User: The target is the phosphonate C-P lyase system protein PhnG, from Chloroflexales.

Target sequence: MLTLSHILSCSPPHLVCELADQVLACYDQHAIRFISGPRYVLVQLRMRDGVAETLFNAGEILVTETRLELNGQFGFGMVIGRDPDHATALAILDAALRMPGDPHADLRPKIAALGHQLGTAYERRFAAAAATRVDFETF

Starting nanobody, numbered sequentially: QLQLVESGGGLVQAGGSMRLSCAASGFIPFIPVGWHRQAPGKQRELVAKIGFLTTSYDDSVKGRFTISRDNTKNTVYLQMNSLKVEDTAVYYCAAQKNVDGGPIYYWGQGTQVTVSS

Folding the sequences together gives this model.
């Protein structure tokens, strides 16, 4: 079961950015205020040792993050890698979905549709990889 | 009211380049702006569109045309390279604002682009 935030962070960036641009088209230049970012940040990957039940550093991950307000509503976006526009799109959509009265409720079925496309795309990648492996091994 | 004025059109030989400008009377960085074209006897068609985070192009111009924006001048540009006779048309810029009941469009007057062989 995928959350809306998880779907957006894993979806193709251009589709997420298009949704964010649709939201922004409802507002003027005064509606958005950047608090920080988009910026690149290294975050520590911490994992729990299943035997010892302790946290340990497993490495670092480069992320892009953006914090902003849309019409006074705080929004946050973070994606793995270097993608300022994707992180900013996530922040815009996060703010839009947090607004009192849910004025952007139409985003929810659109994001759910992206989740379906992710499932379908994953299934196609797996099938293509399996077919390629089989062909290679039949040599 | 938001007003849009196109400029930069004219006559150019096939294979040449041209840059169109769309100057806006107000701030446009969050408002999607598109370039449309209308050839004689044809319907107006979207050629390229720029939003805050996205750009998109009609398949017939991908790789040849580039849309861009200069927020300090409130101006959107269309750089057209490798022009073909089929690109001959009146080019219009349009801004789209989404409101309850659907989008509202603001159109410029158009600028003629003629590509000779």
């Amino acid at each position: 079961m995928l959350t809306l935030s998880h779907i957006l962070s894993c979806s193709p960036p251009h589709l997420v950015c298009e949704l964010a641009d649709q939201v922004l088209a409802c507002y003027d230049q005064h509606a958005i205020r950047f608090i920080s970012g988009p910026r690149y940040v290294l975050v520590q990957l911490r994992m729990r040792d299943g035997v010892a039940e302790t946290l340990f550093n497993a490495g670092e991950i480069l992320v892009t993050e953006t914090r902003l307000e849309l019409n006074g509503q705080f929004g946050f976006g973070m994606v793995i890698g270097r993608d300022p526009d994707h992180a900013t799109a996530l922040a815009i959509l996060d703010a839009a979905l947090r607004m009192p009265g849910d004025p952007h409720a139409d985003l929810r079925p659109k994001i759910a549709a992206l989740g379906h496309q992710l499932g379908t795309a994953y299934e196609r990648r797996f099938a293509a990889a399996a077919a390629t492996r089989v062909d290679f091994e039949t040599f | 009211q938001l007003q849009l004025v196109e400029s930069g059109g004219g006559l150019v030989q096939a294979g040449g380049s041209m840059r169109l400008s769309c100057a806006a009377s107000g701030f446009i960085p969050f408002i999607p702006v598109g370039w449309h074209r209308q050839a004689p006897g044809k319907q107006r068609e979207l050629v390229a569109k720029i939003g805050f985070l996205t750009t998109s192009y009609d398949d017939s111009v991908k790789g040849r045309f580039t849309i861009s924006r200069d927020n300090t001048k409130n101006t959107v540009y269309l750089q057209m390279n490798s022009l073909k006779v089929e690109d001959t048309a009146v080019y219009y810029c349009a801004a789209q604002k989404n409101v309850d009941g659907g989008p509202i469009y603001y159109w410029g007057q158009g600028t003629q682009v003629t590509v000779s062989s």

All structures and outcomes here are predicted rather than measured.

How does the first variant fare, with the binder edits F30S and L53H?

Model: F30 in CDR1 rests against the target's L24, D28, Q29 and I32. L53 in CDR2 touches target C17, D85, T88 and A89, and its backbone hydrogen-bonds to D21. The variant ranks far worse and cannot be placed reliably on the target. Making two hydrophobic contact residues polar probably removes too much packing. The starting design remains the incumbent.

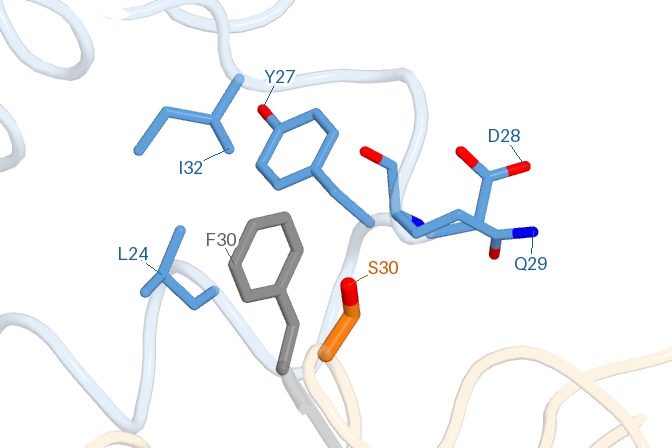
F30S near target L24, Q29 and I32, with the variant overlaid on the earlier pose, the old side chain gray, the new one orange and target residues blue. Here and below, any dashes link polar atoms that lie close in one sampled model; the description keeps to bonds found in a majority of the models.

User: What about P32N with F52G?

Model: P32 in CDR1 touches target A25, while F52 in CDR2 lies against target L24 and F34. Predicted affinity falls, so neither edit is kept. N32 only grazes the target, and G52 retains a backbone hydrogen bond to target D21 but has no side chain to bury. Binder L53 also loses target D85 and T88, suggesting a less well seated loop.

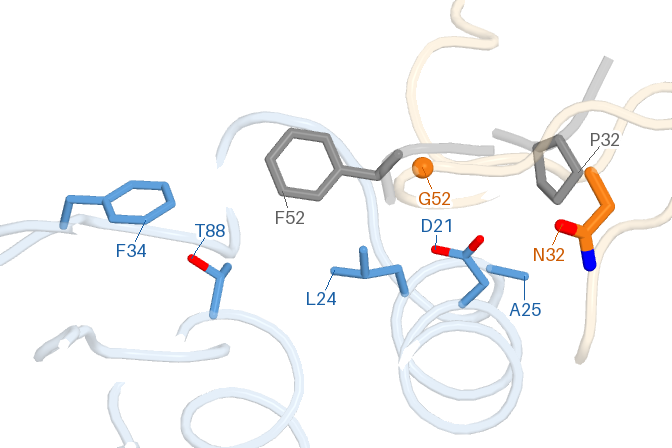
F52G and P32N with target D21, L24, A25, F34 and T88.

User: And F27Q with F30M?

Model: F27 in CDR1 contacts target Q29, beside the patch that F30 covers. The variant ranks about level, and the incumbent stays. Q27 hardly reaches Q29, and M30 keeps only target I32. The contacts do not explain why these losses are tolerated.

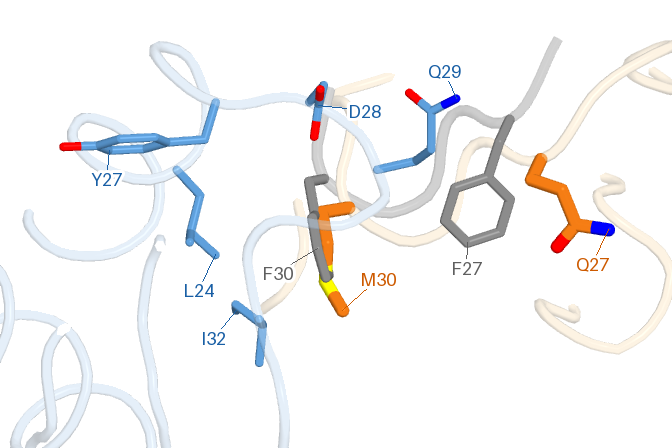
F30M and F27Q with target L24, D28, Q29 and I32.

User: What happens with P32I and N98H?

Model: Both P32 and N98, which is in CDR3, lean on the target's helical A25. The pair is computed to be favorable and becomes the incumbent. Binder I32 still meets A25, while H98 adds a backbone-to-backbone hydrogen bond with it and reaches target C26. A closer fit along this helix may outweigh binder L53's lost contact with target T88.

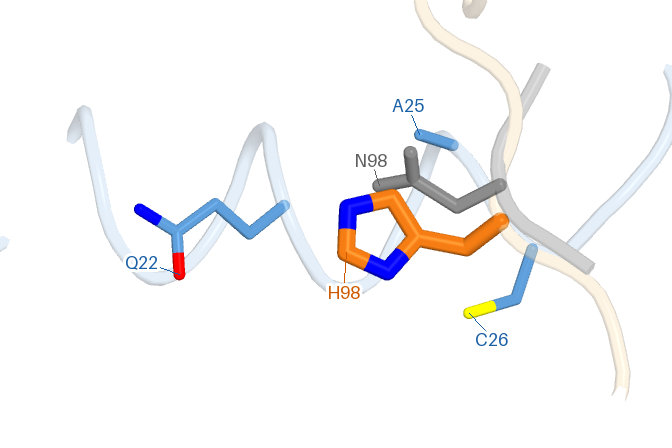
N98H with target Q22, A25 and C26.

User: From there, what do F52Y and H98N do?

Model: F52 meets target L24 and D21, and H98 meets target A25 and C26. Predicted affinity rises sharply, making this the incumbent. Y52 extends to target I32. N98 keeps the histidine's contacts and hydrogen-bonds to both the side chain and backbone of target Q22, which binder Q96 now bonds as well. This network of amides, each able to donate and accept, plausibly helps, though the two edits are not separated here.

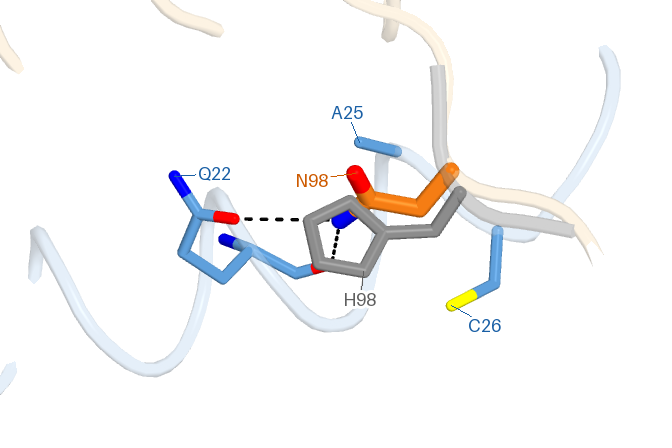
H98N with target Q22, A25 and C26.

User: How about F27L and Y52H?

Model: F27 now lies against target D28 and Q29, and Y52 against target L24 and I32. The modelled interaction is essentially unchanged, so the incumbent stands. L27 keeps Q29, and H52 keeps L24 and the backbone bond to target D21. The lost contacts may be minor, or offset by new ones from binder P29 and L53.

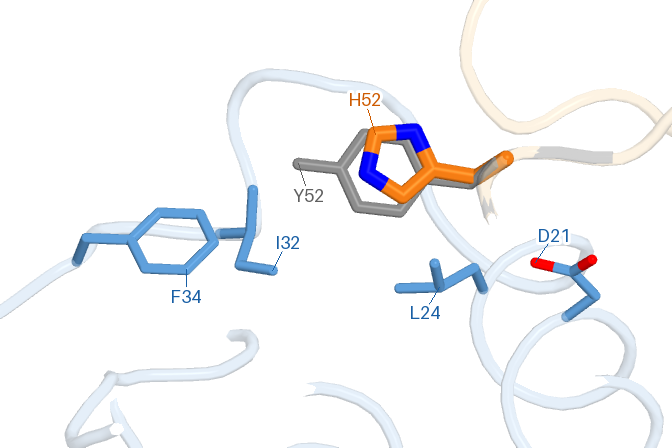
Y52H with target D21, L24, I32 and F34.

User: What comes of L53G with N98P?

Model: L53 sits among target C17, D85, T88 and A89, and N98 bonds to target Q22 and A25. The variant ranks far worse and is dropped. The binder adopts a different pose, with G53 bonding to the backbone of target Y27 and P98 skimming target I32 and F34. Glycine lacks a side chain and proline a backbone NH, so both original footholds are probably undermined.

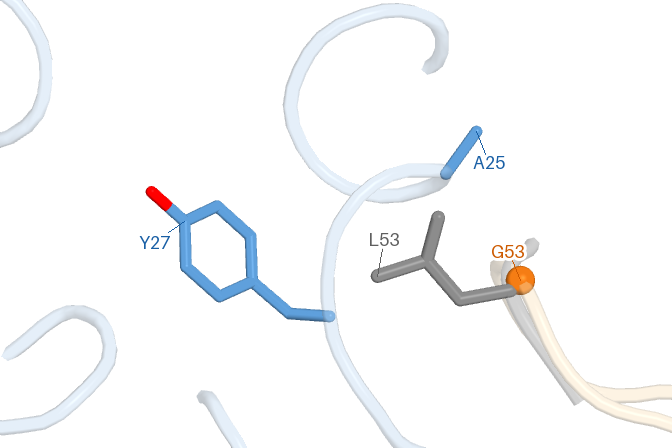
L53G near target A25 and Y27, with the old binder overlaid on the variant's pose.

User: And F30L with Q96R?

Model: F30 covers target L24, Y27, D28, Q29 and I32, and Q96 in CDR3 hydrogen-bonds to target Q22. The modelled interaction gets weaker, and the incumbent holds. L30 loses only target I32, but R96 makes no bond to Q22, and binder I32 and N98 each lose an interaction with it. Since an earlier variant tolerates methionine at 30, the disturbance around Q22 seems the likelier cause.

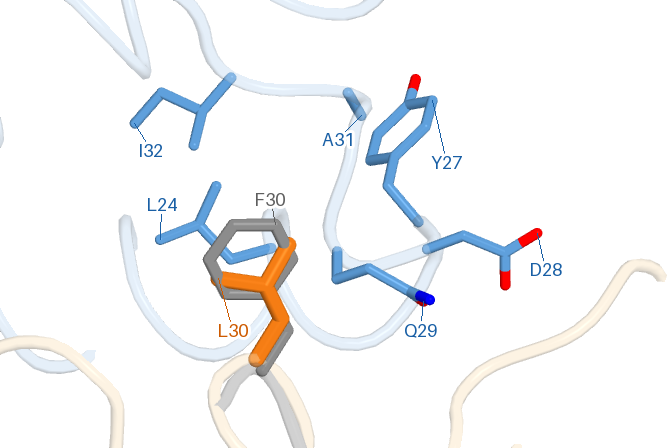
F30L with target L24, Y27, D28, Q29 and I32.

User: What about Y52F and D100G?

Model: Y52 touches target D21, L24 and I32, while D100 in CDR3 has no consistent partner. Predicted affinity holds steady, and the incumbent is retained. F52 gives up target I32, and G100 finds no lasting contact either. The tyrosine hydroxyl appears dispensable, which points indirectly to H98N in the earlier large gain.

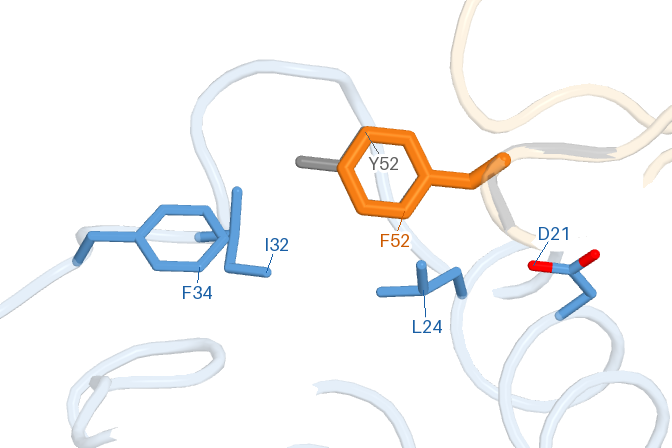
Y52F with target D21, L24, I32 and F34.

User: How do K97Y and N98H fare?

Model: K97 in CDR3 just brushes target A25, and N98 engages target Q22, A25 and C26. The pair is computed to be strongly unfavorable and is discarded. Y97 gains target D28, but H98 lacks the bonds to Q22, and binder I32 loses target D21 and Q22. This fits a preference for asparagine over histidine in this setting, though the bulky tyrosine may contribute.

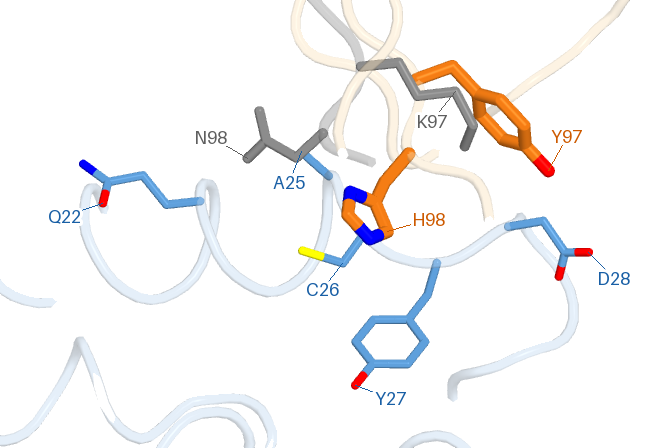
N98H and K97Y with target Q22, A25, C26 and D28.

User: What do F27M and Q96I give?

Model: F27 contacts target D28 and Q29, and Q96 bonds to target Q22. Predicted affinity falls steeply, leaving the incumbent in place. M27 keeps only Q29. The I96 side chain cannot hydrogen-bond, binder N98 loses a bond to Q22, and binder I32 parts from target D21 and Q22. Damage to this polar network is the likely reason.

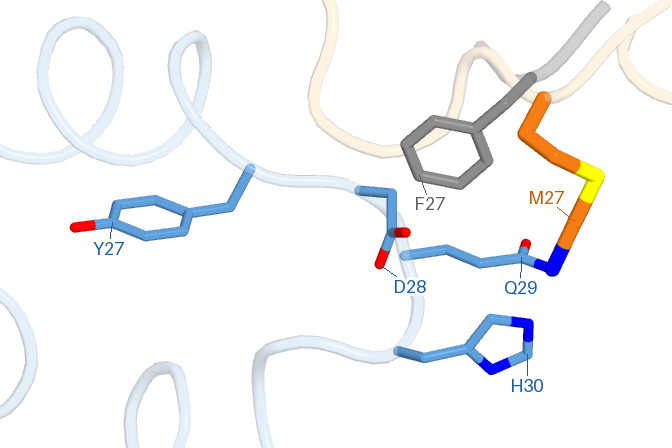
F27M with target Y27, D28, Q29 and H30.

User: And F27Y with Q96L?

Model: Again F27 starts on target D28 and Q29, and Q96 on target Q22. This variant ranks worse and is not kept. The new tyrosine touches only Q29, L96 cannot replace the glutamine's bond, and binder I32 and N98 again lose interactions with Q22. Position 96 seems to help seat those residues.

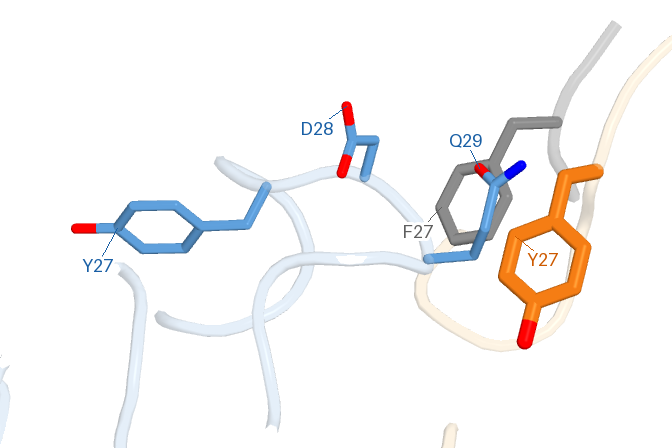
Binder F27Y with target Y27, D28 and Q29.

User: What if F27Y comes with G51R?

Model: F27 has those same partners, and G51 in CDR2 lies at the fringe of target D21. The combination is computed to be highly unfavorable, with no dependable pose, so the incumbent stays. Arginine may crowd a place suited to glycine, but there are no contacts to confirm that.

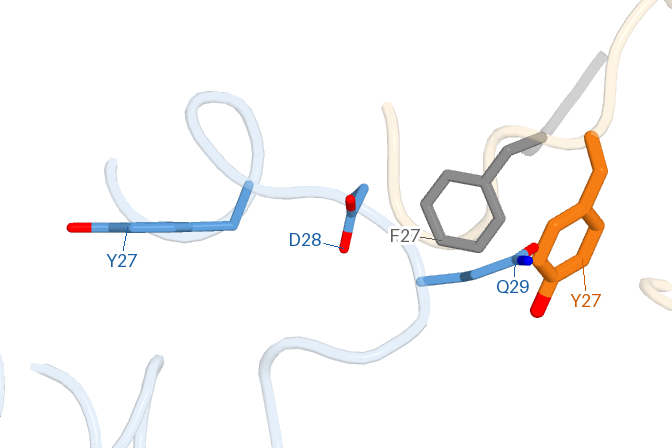
Binder F27Y near target Y27, D28 and Q29, with the variant overlaid on the earlier pose.

User: How about I32R and L53Y?

Model: Binder I32 rests on target D21, Q22 and A25, and L53 on target C17, D85, T88 and A89. The modelled interaction gets much weaker, and both edits are dropped. R32 forms a salt bridge with target E18, and Y53 adds packing against target A20, D21 and I92. However, binder Q96 and N98 each lose a hydrogen bond to Q22. That loss, or the cost of burying a hydroxyl, may outweigh the gains.

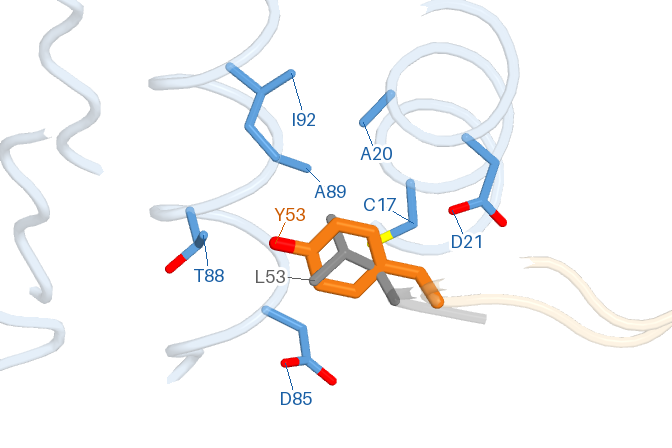
L53Y with target C17, A20, D21, D85, T88, A89 and I92.

User: What happens with I31L and L53F?

Model: I31 in CDR1 has no stable target contact, and L53 occupies that same site beside target C17 and A89. Predicted affinity rises, and this becomes the incumbent. F53 adds packing against target A20, D21 and I92, L31 lightly brushes target A25, and binder F30 gains a backbone-to-backbone bond with A25. The ring probably fills the site more fully while the Q22 network survives, although L31 may also help by adjusting CDR1.

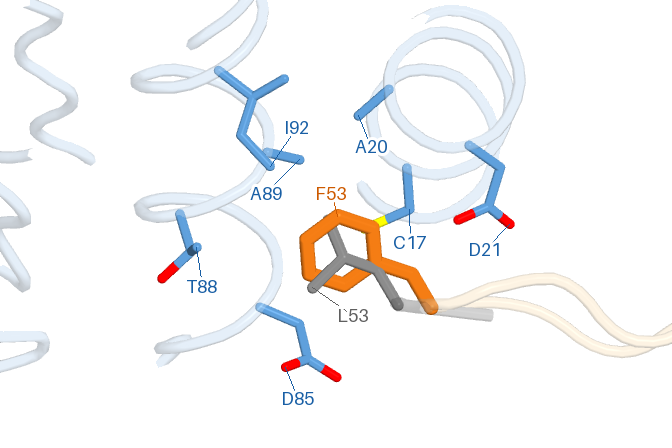
L53F with target C17, A20, D21, D85, T88, A89 and I92.

User: Which design is best overall?

Model: This last incumbent, which carries I31L, P32I, F52Y and L53F. It ranks far better than the start, and its interface is predicted with confidence.

Final sequence: QLQLVESGGGLVQAGGSMRLSCAASGFIPFLIVGWHRQAPGKQRELVAKIGYFTTSYDDSVKGRFTISRDNTKNTVYLQMNSLKVEDTAVYYCAAQKNVDGGPIYYWGQGTQVTVSS

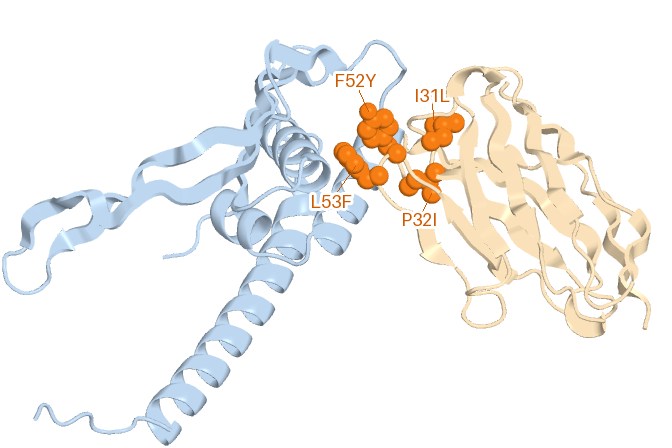
The final complex, with the target pale blue, the binder pale orange and side chains that differ from the start as orange spheres.

User: What does this target want from a binder?

Model: The predictions favor a hydrophobic side chain at binder position 53, phenylalanine in the best design, between the target helices bearing C17 and A89. Target D21 is held by the backbone of binder residues 52 to 54 and by the T54 side chain. They also favor the binder amides Q96 and N98 bonding to target Q22, with isoleucine at binder 32 packed alongside.

Binder F30 covers the patch around target L24, though methionine appears tolerable. Binder position 27 seems permissive, and 52 accepts several aromatic rings.

Because the edits come in pairs, individual effects remain inferences. Still, the predictions argue against glycine at binder 52 or 53, polar rings at 53, arginine at 32 or 51, and replacing Q96 or N98 once they engage target Q22, even in exchange for extra contacts elsewhere.